# Designing a minibinder against CbiX

The starting design is a 69-residue minibinder that rests its second and third helices, and the loop between them, against the cobalamin biosynthesis protein CbiX from Nitrospirota. Every structure and every effect on binding described here comes from computation, not experiment.

Target sequence, possibly one domain of the protein: MSETELIIIAAHGSPLKESGGIAGLASALHSMIHPKCNKHCVRVGYLQFSKPSVEDAIRKAVKDGAAKIIIHPYFLSSGIHVTKSIPAIINEAKALYPEVKFLYTEPLDSDDALAGIVLKKIKAAKEDE

Starting design: QSLAELRAEREREFARMEREFLRRGQPEALRLLRQAFRYYSSIGIETEADMQQVLDDFMMIIEEIKMAQ

Structure prediction before any mutation:
Amino acid sequence: MSETELIIIAAHGSPLKESGGIAGLASALHSMIHPKCNKHCVRVGYLQFSKPSVEDAIRKAVKDGAAKIIIHPYFLSSGIHVTKSIPAIINEAKALYPEVKFLYTEPLDSDDALAGIVLKKIKAAKEDE
Amino acid sequence: QSLAELRAEREREFARMEREFLRRGQPEALRLLRQAFRYYSSIGIETEADMQQVLDDFMMIIEEIKMAQ
């Protein structure tokens, strides 16, 4: 039997009621990873204000049978949320669910692909003058 | 500023904003403020630089809460 793997995109959340396009990112990743799957393999959790919390998203993923949970910090760079808050949540989750394997990715910054995305945006703006 | 001074500043700003939102009858803003204060208070802080970043983020969130009203 294959190991059940879920991905949680961990985002900050916003008191302004709008959570932005993060649901779109989760949907796109799901299509890229599991194009024929109709399960919720890529989910979103928030540090503040928005639901579900990262803690609740982890709890739900474990309840849904996850053997491995991969957490991606949806932040451009390594500030206190990436280096302190999310690791603390993961460490608590490891204690609560010792049978589950947790992986934590780096944030987006310094990846060469990001420079390419920014350049694409610059070119598009110049073309729309 | 020392860690103690930076923590005291965060506490003072929380107390000030709590009083303001209570005075103005803004219960949703008060709930969001208390949630943010709990979150930033839960972050493990070892250096003055980390505490300054927490304080700066907390102050920015307060402004966002005000704008959401």
């Amino acid at each position: 039997m294959s190991e059940t793997e879920l991905i949680i995109i961990a985002a900050h959340g916003s008191p302004l009621k709008e959570s932005g396009g993060i649901a779109g990112l989760a949907s796109a990743l799901h299509s890229m990873i599991h194009p024929k799957c109709n399960k919720h393999c890529v989910r979103v959790g928030y540090l503040q204000f928005s639901k579900p919390s990262v803690e609740d998203a982890i709890r739900k993923a474990v309840k849904d049978g996850a053997a491995k949970i991969i957490i991606h910090p949806y932040f451009l760079s390594s500030g206190i949320h990436v280096t302190k808050s999310i690791p603390a949540i993961i460490n608590e989750a490891k204690a609560l669910y010792p049978e589950v394997k947790f992986l934590y990715t780096e944030p987006l910054d310094s990846d060469d692909a990001l420079a390419g995305i920014v350049l694409k945006k610059i070119k598009a703006a110049k073309e729309d003058e | 500023q020392s860690l103690a001074e930076l923590r005291a500043e965060r506490e003072r700003e929380f107390a000030r904003m709590e009083r303001e939102f209570l005075r103005r009858g803004q219960p949703e803003a008060l709930r969001l403020l208390r949630q943010a204060f709990r979150y930033y208070s839960s972050i493990g802080i070892e250096t003055e630089a980390d505490m300054q970043q927490v304080l700066d983020d907390f102050m920015m969130i307060i402004e966002e809460i005000k704008m959401a009203q």

On binder helix 2, L32, Q35 and A36 gather around target F49, while Y39 hydrogen-bonds to target H81 and S85, and Y40 to target Q48. Binder I43, in the loop, leans on target I80 and K84. Along helix 3, binder D50 pairs with target K84, Q53 and V54 cover target I80, and D57 hydrogen-bonds to target H81. Farther on, binder I61 meets target H12 and F49, and binder E64 and I65 reach target P15.

All edits are in the binder. Each mutant is built from and compared with the reference, the best design so far, which is initially the starting design.

## Around target K84 and F49

What happens with D to T at position 50 and I to S at position 61?

Prediction: binding is much weaker, and the mutant has no reliable pose. Threonine lacks the charge for the salt bridge to target K84, and serine offers little of isoleucine's nonpolar surface to target H12 and F49. Either loss could be responsible.

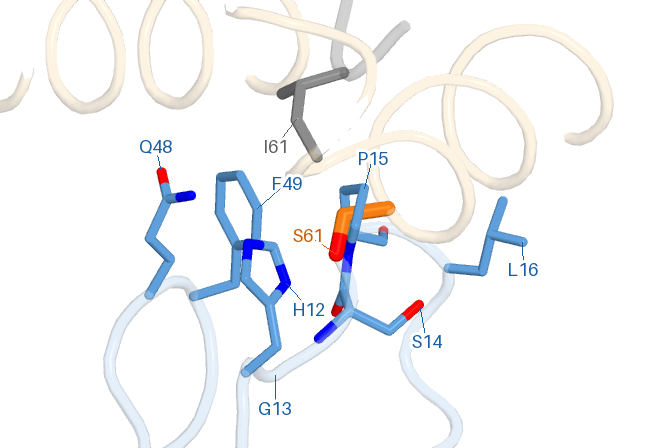
I to S at position 61, overlaid on the earlier pose near target H12, P15 and F49, with the old side chain gray, the new one orange and target residues blue. Each close-up shows one of several predicted models, with close polar atoms joined by dashes; only those that persist from model to model count as bonds in the text.

How does the binder fare with Q to L at position 35 and I to W at position 43?

Prediction: it ranks far lower, with its placement uncertain. Leucine seems a reasonable neighbor for target F49, whereas tryptophan may be too bulky beside target I80 and K84, but the effects cannot be separated.

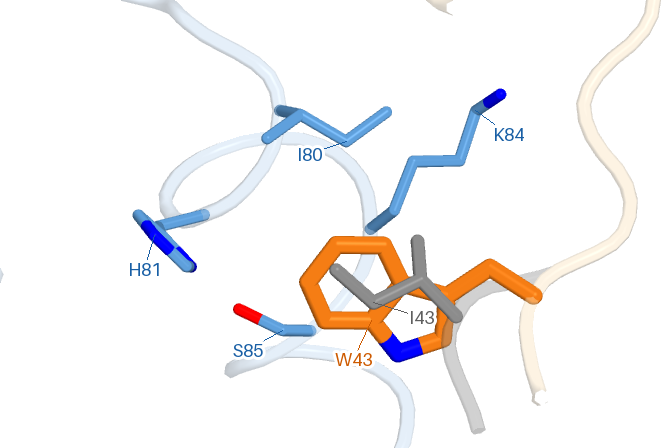
I to W at position 43, with target I80, H81, K84 and S85.

What follows from I to D at position 43 and D to Q at position 50?

Prediction: these edits are expected to hurt badly, and no dependable pose emerges. An acid remains near target K84, but it replaces a nonpolar contact with target I80, while neutral glutamine cannot keep the original salt bridge.

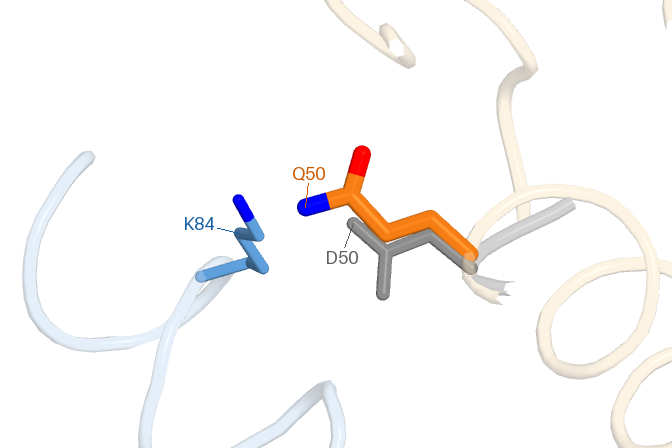
D to Q at position 50, overlaid on the earlier pose beside target K84.

What about E to D at position 46 and D to E at position 50?

Prediction: binding is stronger, and this mutant becomes the reference. Binder E46 only grazed target K84; now the shorter D46 and the longer E50 both form salt bridges with it. Better placement of the acids around the lysine plausibly outweighs the loss of binder Q53's hydrogen bond to the target I80 backbone.

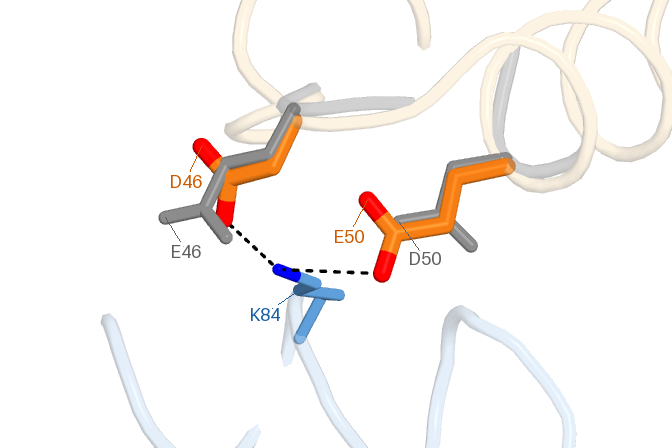
E to D at position 46 and D to E at position 50, with target K84.

## The helix 2 tyrosines and helix 3

What is the effect of Y to N at position 39 and E to R at position 64?

Prediction: the mutant ranks far lower and cannot be placed with confidence. Binder Y39 lay against target L47, Q48, H81 and S85, hydrogen-bonding to H81 and S85, and asparagine is probably too short to do the same. Binder E64 only brushed target S14, P15 and L16, though its charge reversal may also matter.

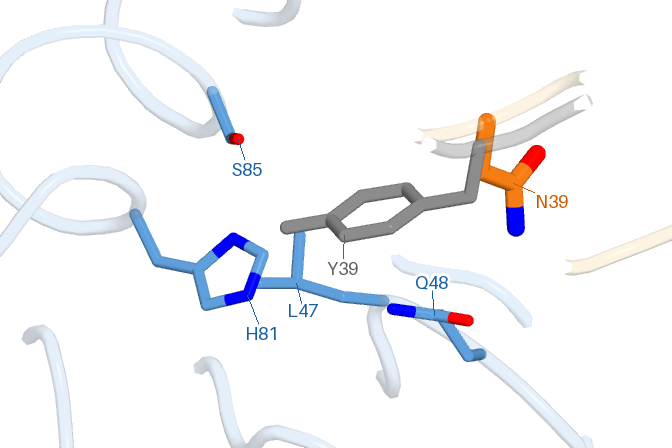
Y to N at position 39, with target L47, Q48, H81 and S85.

How do Y to P at position 40 and E to L at position 64 compare with the reference?

Prediction: binding is far weaker, with no trustworthy pose. Proline removes the hydrogen bond to target Q48 and the ring against target H81, and may distort helix 2. Any effect of leucine near target P15 is obscured.

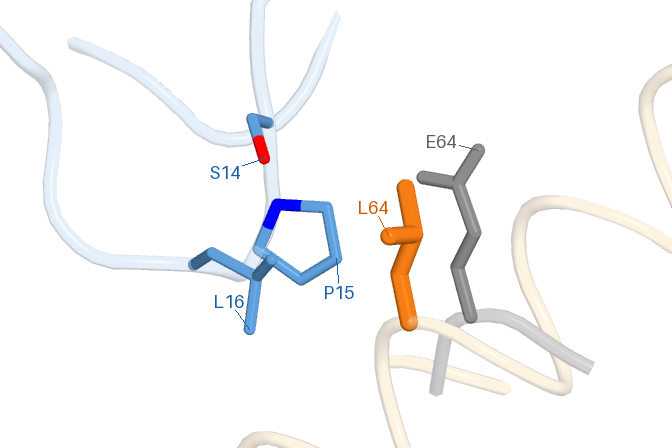
E to L at position 64, with target S14, P15 and L16.

What happens with E to P at position 50 and I to L at position 65?

Prediction: the pair sharply diminishes binding and leaves the pose unresolved. Proline gives up a salt bridge to target K84 and may disturb helix 3. Leucine stays nonpolar but could fit target P15 differently.

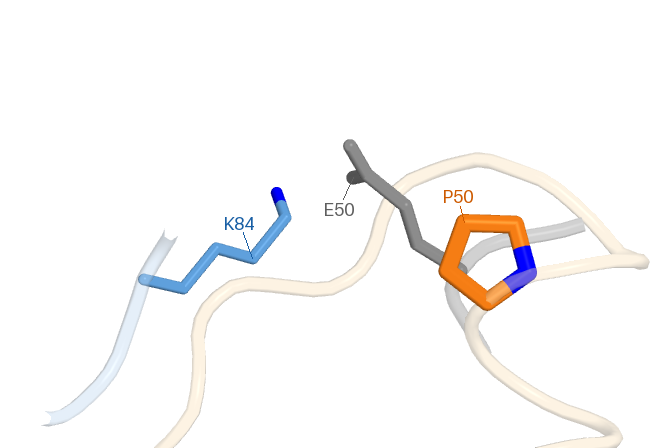
E to P at position 50, beside target K84.

What comes of Y to T at position 40 and E to G at position 64?

Prediction: this mutant ranks much lower. Binder T40 makes no lasting target contact, and G64 only skims target P15 and L16. Elsewhere, binder I43 touches target I80, Q53 regains its bond to that residue's backbone, and D57 hydrogen-bonds to target H12. These gains apparently cannot replace the tyrosine, although glycine may also loosen helix 3.

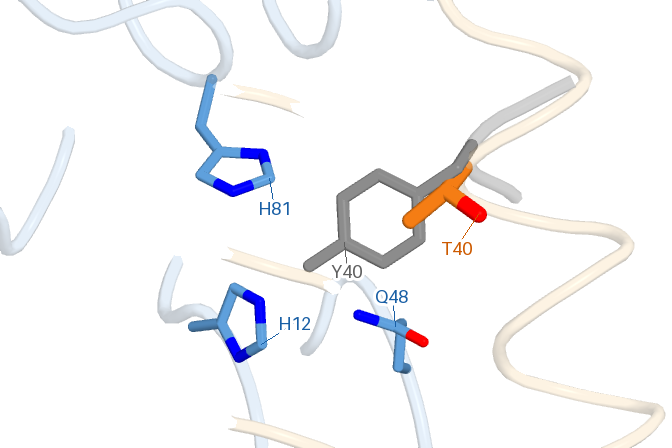
Y to T at position 40, with target H12, Q48 and H81.

How does the binder respond to Y to K at position 40 and Q to A at position 53?

Prediction: binding is much weaker. Binder A53 still rests on target I80, but K40 finds no stable partner, and neighboring Y39 loses its hydrogen bonds to target H81 and S85. New hydrogen bonds, from the binder's G44 backbone, D57 and E64 to target K84, H12 and S14 respectively, suggest a shifted and less favorable fit.

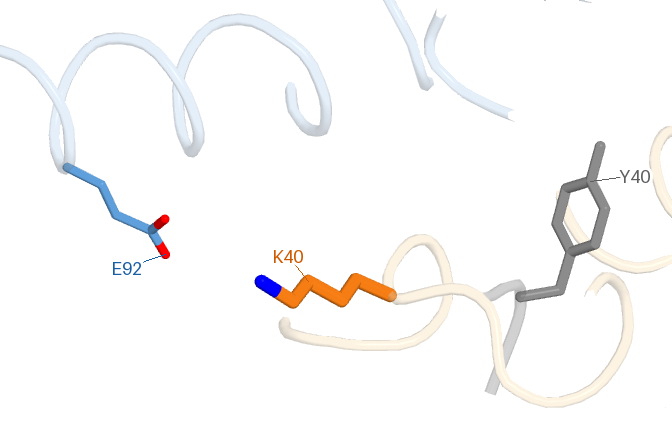
Y to K at position 40, with the old binder overlaid on the new pose and target E92 drawn.

What about E to Y at position 50 and V to T at position 54?

Prediction: the edits are expected to hurt greatly, and no convincing pose is found. Tyrosine cannot form a salt bridge with target K84, and threonine brings a hydroxyl to the nonpolar contact with target I80. Both could contribute.

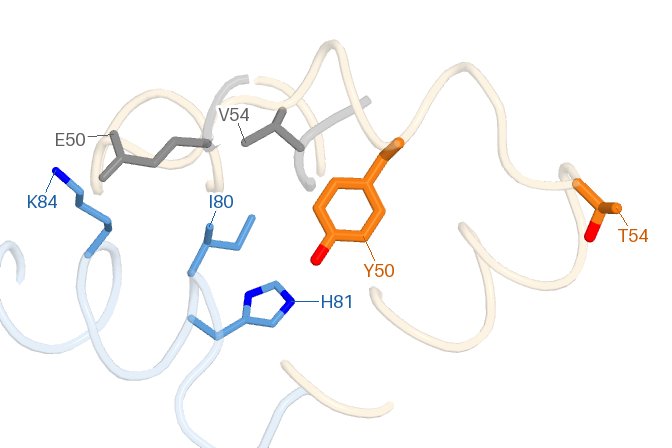
E to Y at position 50 and V to T at position 54, overlaid on the earlier pose near target I80, H81 and K84.

## Facing target P15, F49 and I80

What does I to T at position 65 do?

Prediction: it greatly diminishes binding. Isoleucine sat against target P15, which the smaller, more polar threonine hardly reaches. With only this residue changed, the result suggests that nonpolar cover of the proline ring matters.

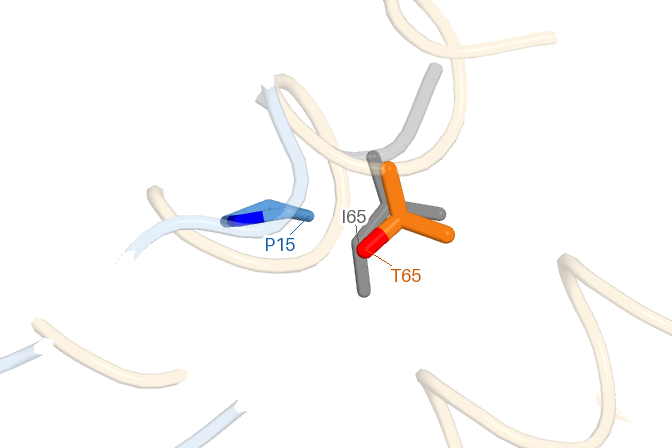
I to T at position 65, beside target P15.

What follows from A to V at position 36 and V to I at position 54?

Prediction: the mutant ranks far lower and lacks a credible pose. Both side chains grow, one against target F49 and the other against target I80, so crowding at either site is a possible cause.

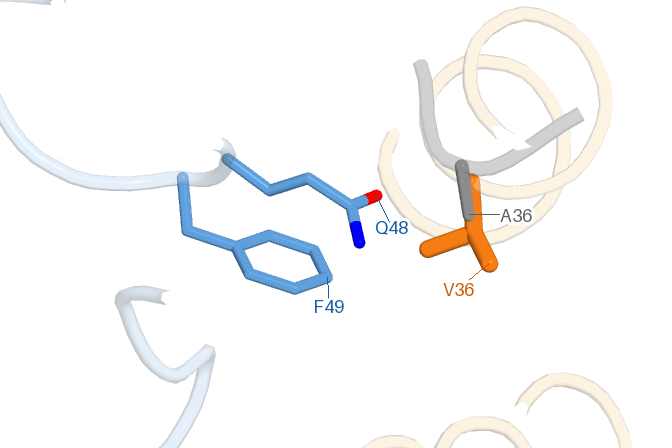
A to V at position 36, with target Q48 and F49.

How does the binder fare with Q to L at position 35 and I to W at position 61?

Prediction: binding is far weaker, and the placement is unreliable. Both original residues touched target F49, and tryptophan may overfill that space. However, L35 has now appeared in two much poorer mutants and could share the blame.

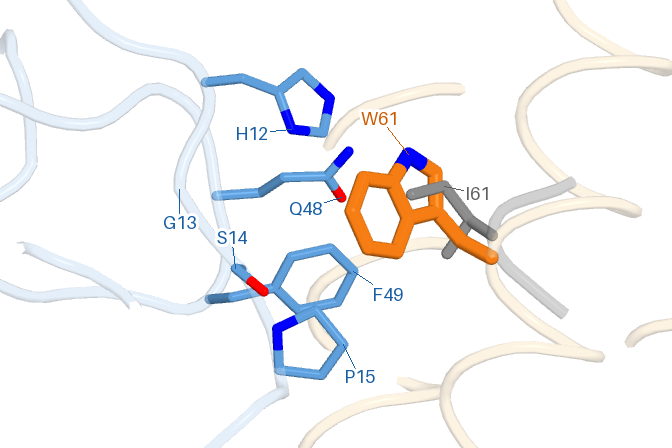
I to W at position 61, with target H12, P15, Q48 and F49.

What is the effect of A to L at position 36 and Y to I at position 40?

Prediction: together they are expected to hurt severely, leaving the pose in doubt. Leucine may crowd target F49, while isoleucine can neither hydrogen-bond to target Q48 nor offer a ring to target H81.

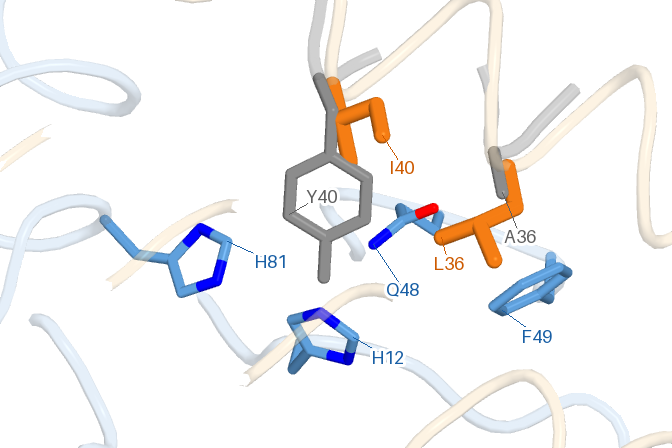
A to L at position 36 and Y to I at position 40, with target H12, Q48, F49 and H81.

What does A to S at position 36 do?

Prediction: it boosts binding, and the mutant becomes the reference. Serine keeps alanine's contact with target F49 and adds a hydrogen bond to target Q48, while binder I43 now also meets target S85. A hydroxyl with little added bulk seems to suit a site where valine and leucine may have been too large.

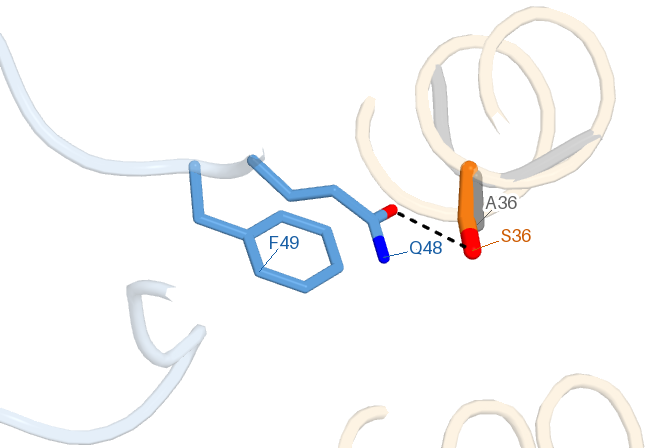
A to S at position 36, with target Q48 and F49.

What happens with Q to E at position 53 and V to A at position 54?

Prediction: the mutant ranks higher and becomes the reference. Binder Q53 simply lay against target I80; E53 also touches target G79 and hydrogen-bonds to the I80 backbone. Binder A54 largely withdraws from target I80, and binder Y40 gains contact with it. The smaller residue may let its neighbors settle closer, but neither edit is tested alone.

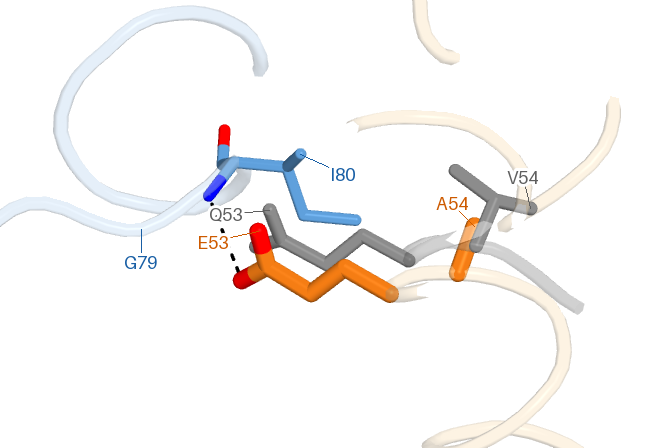
Q to E at position 53 and V to A at position 54, with target G79 and I80.

## The assembled interface

The last reference is the best design overall. It carries S36, D46, E50, E53 and A54, ranks far higher than the starting design, and has a confidently predicted interface.

Final design: QSLAELRAEREREFARMEREFLRRGQPEALRLLRQSFRYYSSIGIDTEAEMQEALDDFMMIIEEIKMAQ

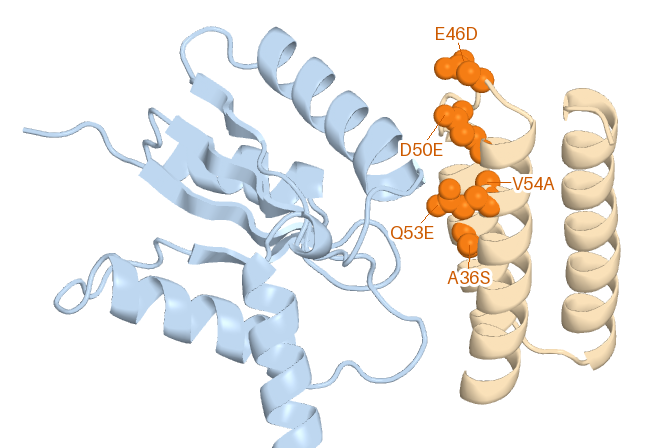
The final complex, with the target pale blue, the binder pale orange and the side chains that differ from the start as orange spheres.

## What this target wants

The predictions favor keeping binder Y39 and Y40, whose rings and hydroxyls engage the surface around target Q48 and H81, with binder D57 also bonding to H81. They favor acids at binder positions 46 and 50 for target K84, and a small hydrogen-bonding residue at binder position 36 for target Q48 and F49. Against target G79 and I80, binder E53 with a small A54 does best among the pairs tried. Medium-sized nonpolar side chains appear to suit binder positions 43, 61 and 65, facing target K84 and S85, H12 and F49, and P15 respectively.

The predictions disfavor replacing either tyrosine, removing the charge at binder position 50, adding much bulk at 36, 43, 54 or 61, and putting proline in the helices. Most of these warnings rest on paired edits; only the cost of a smaller, polar residue at binder position 65 is seen in isolation.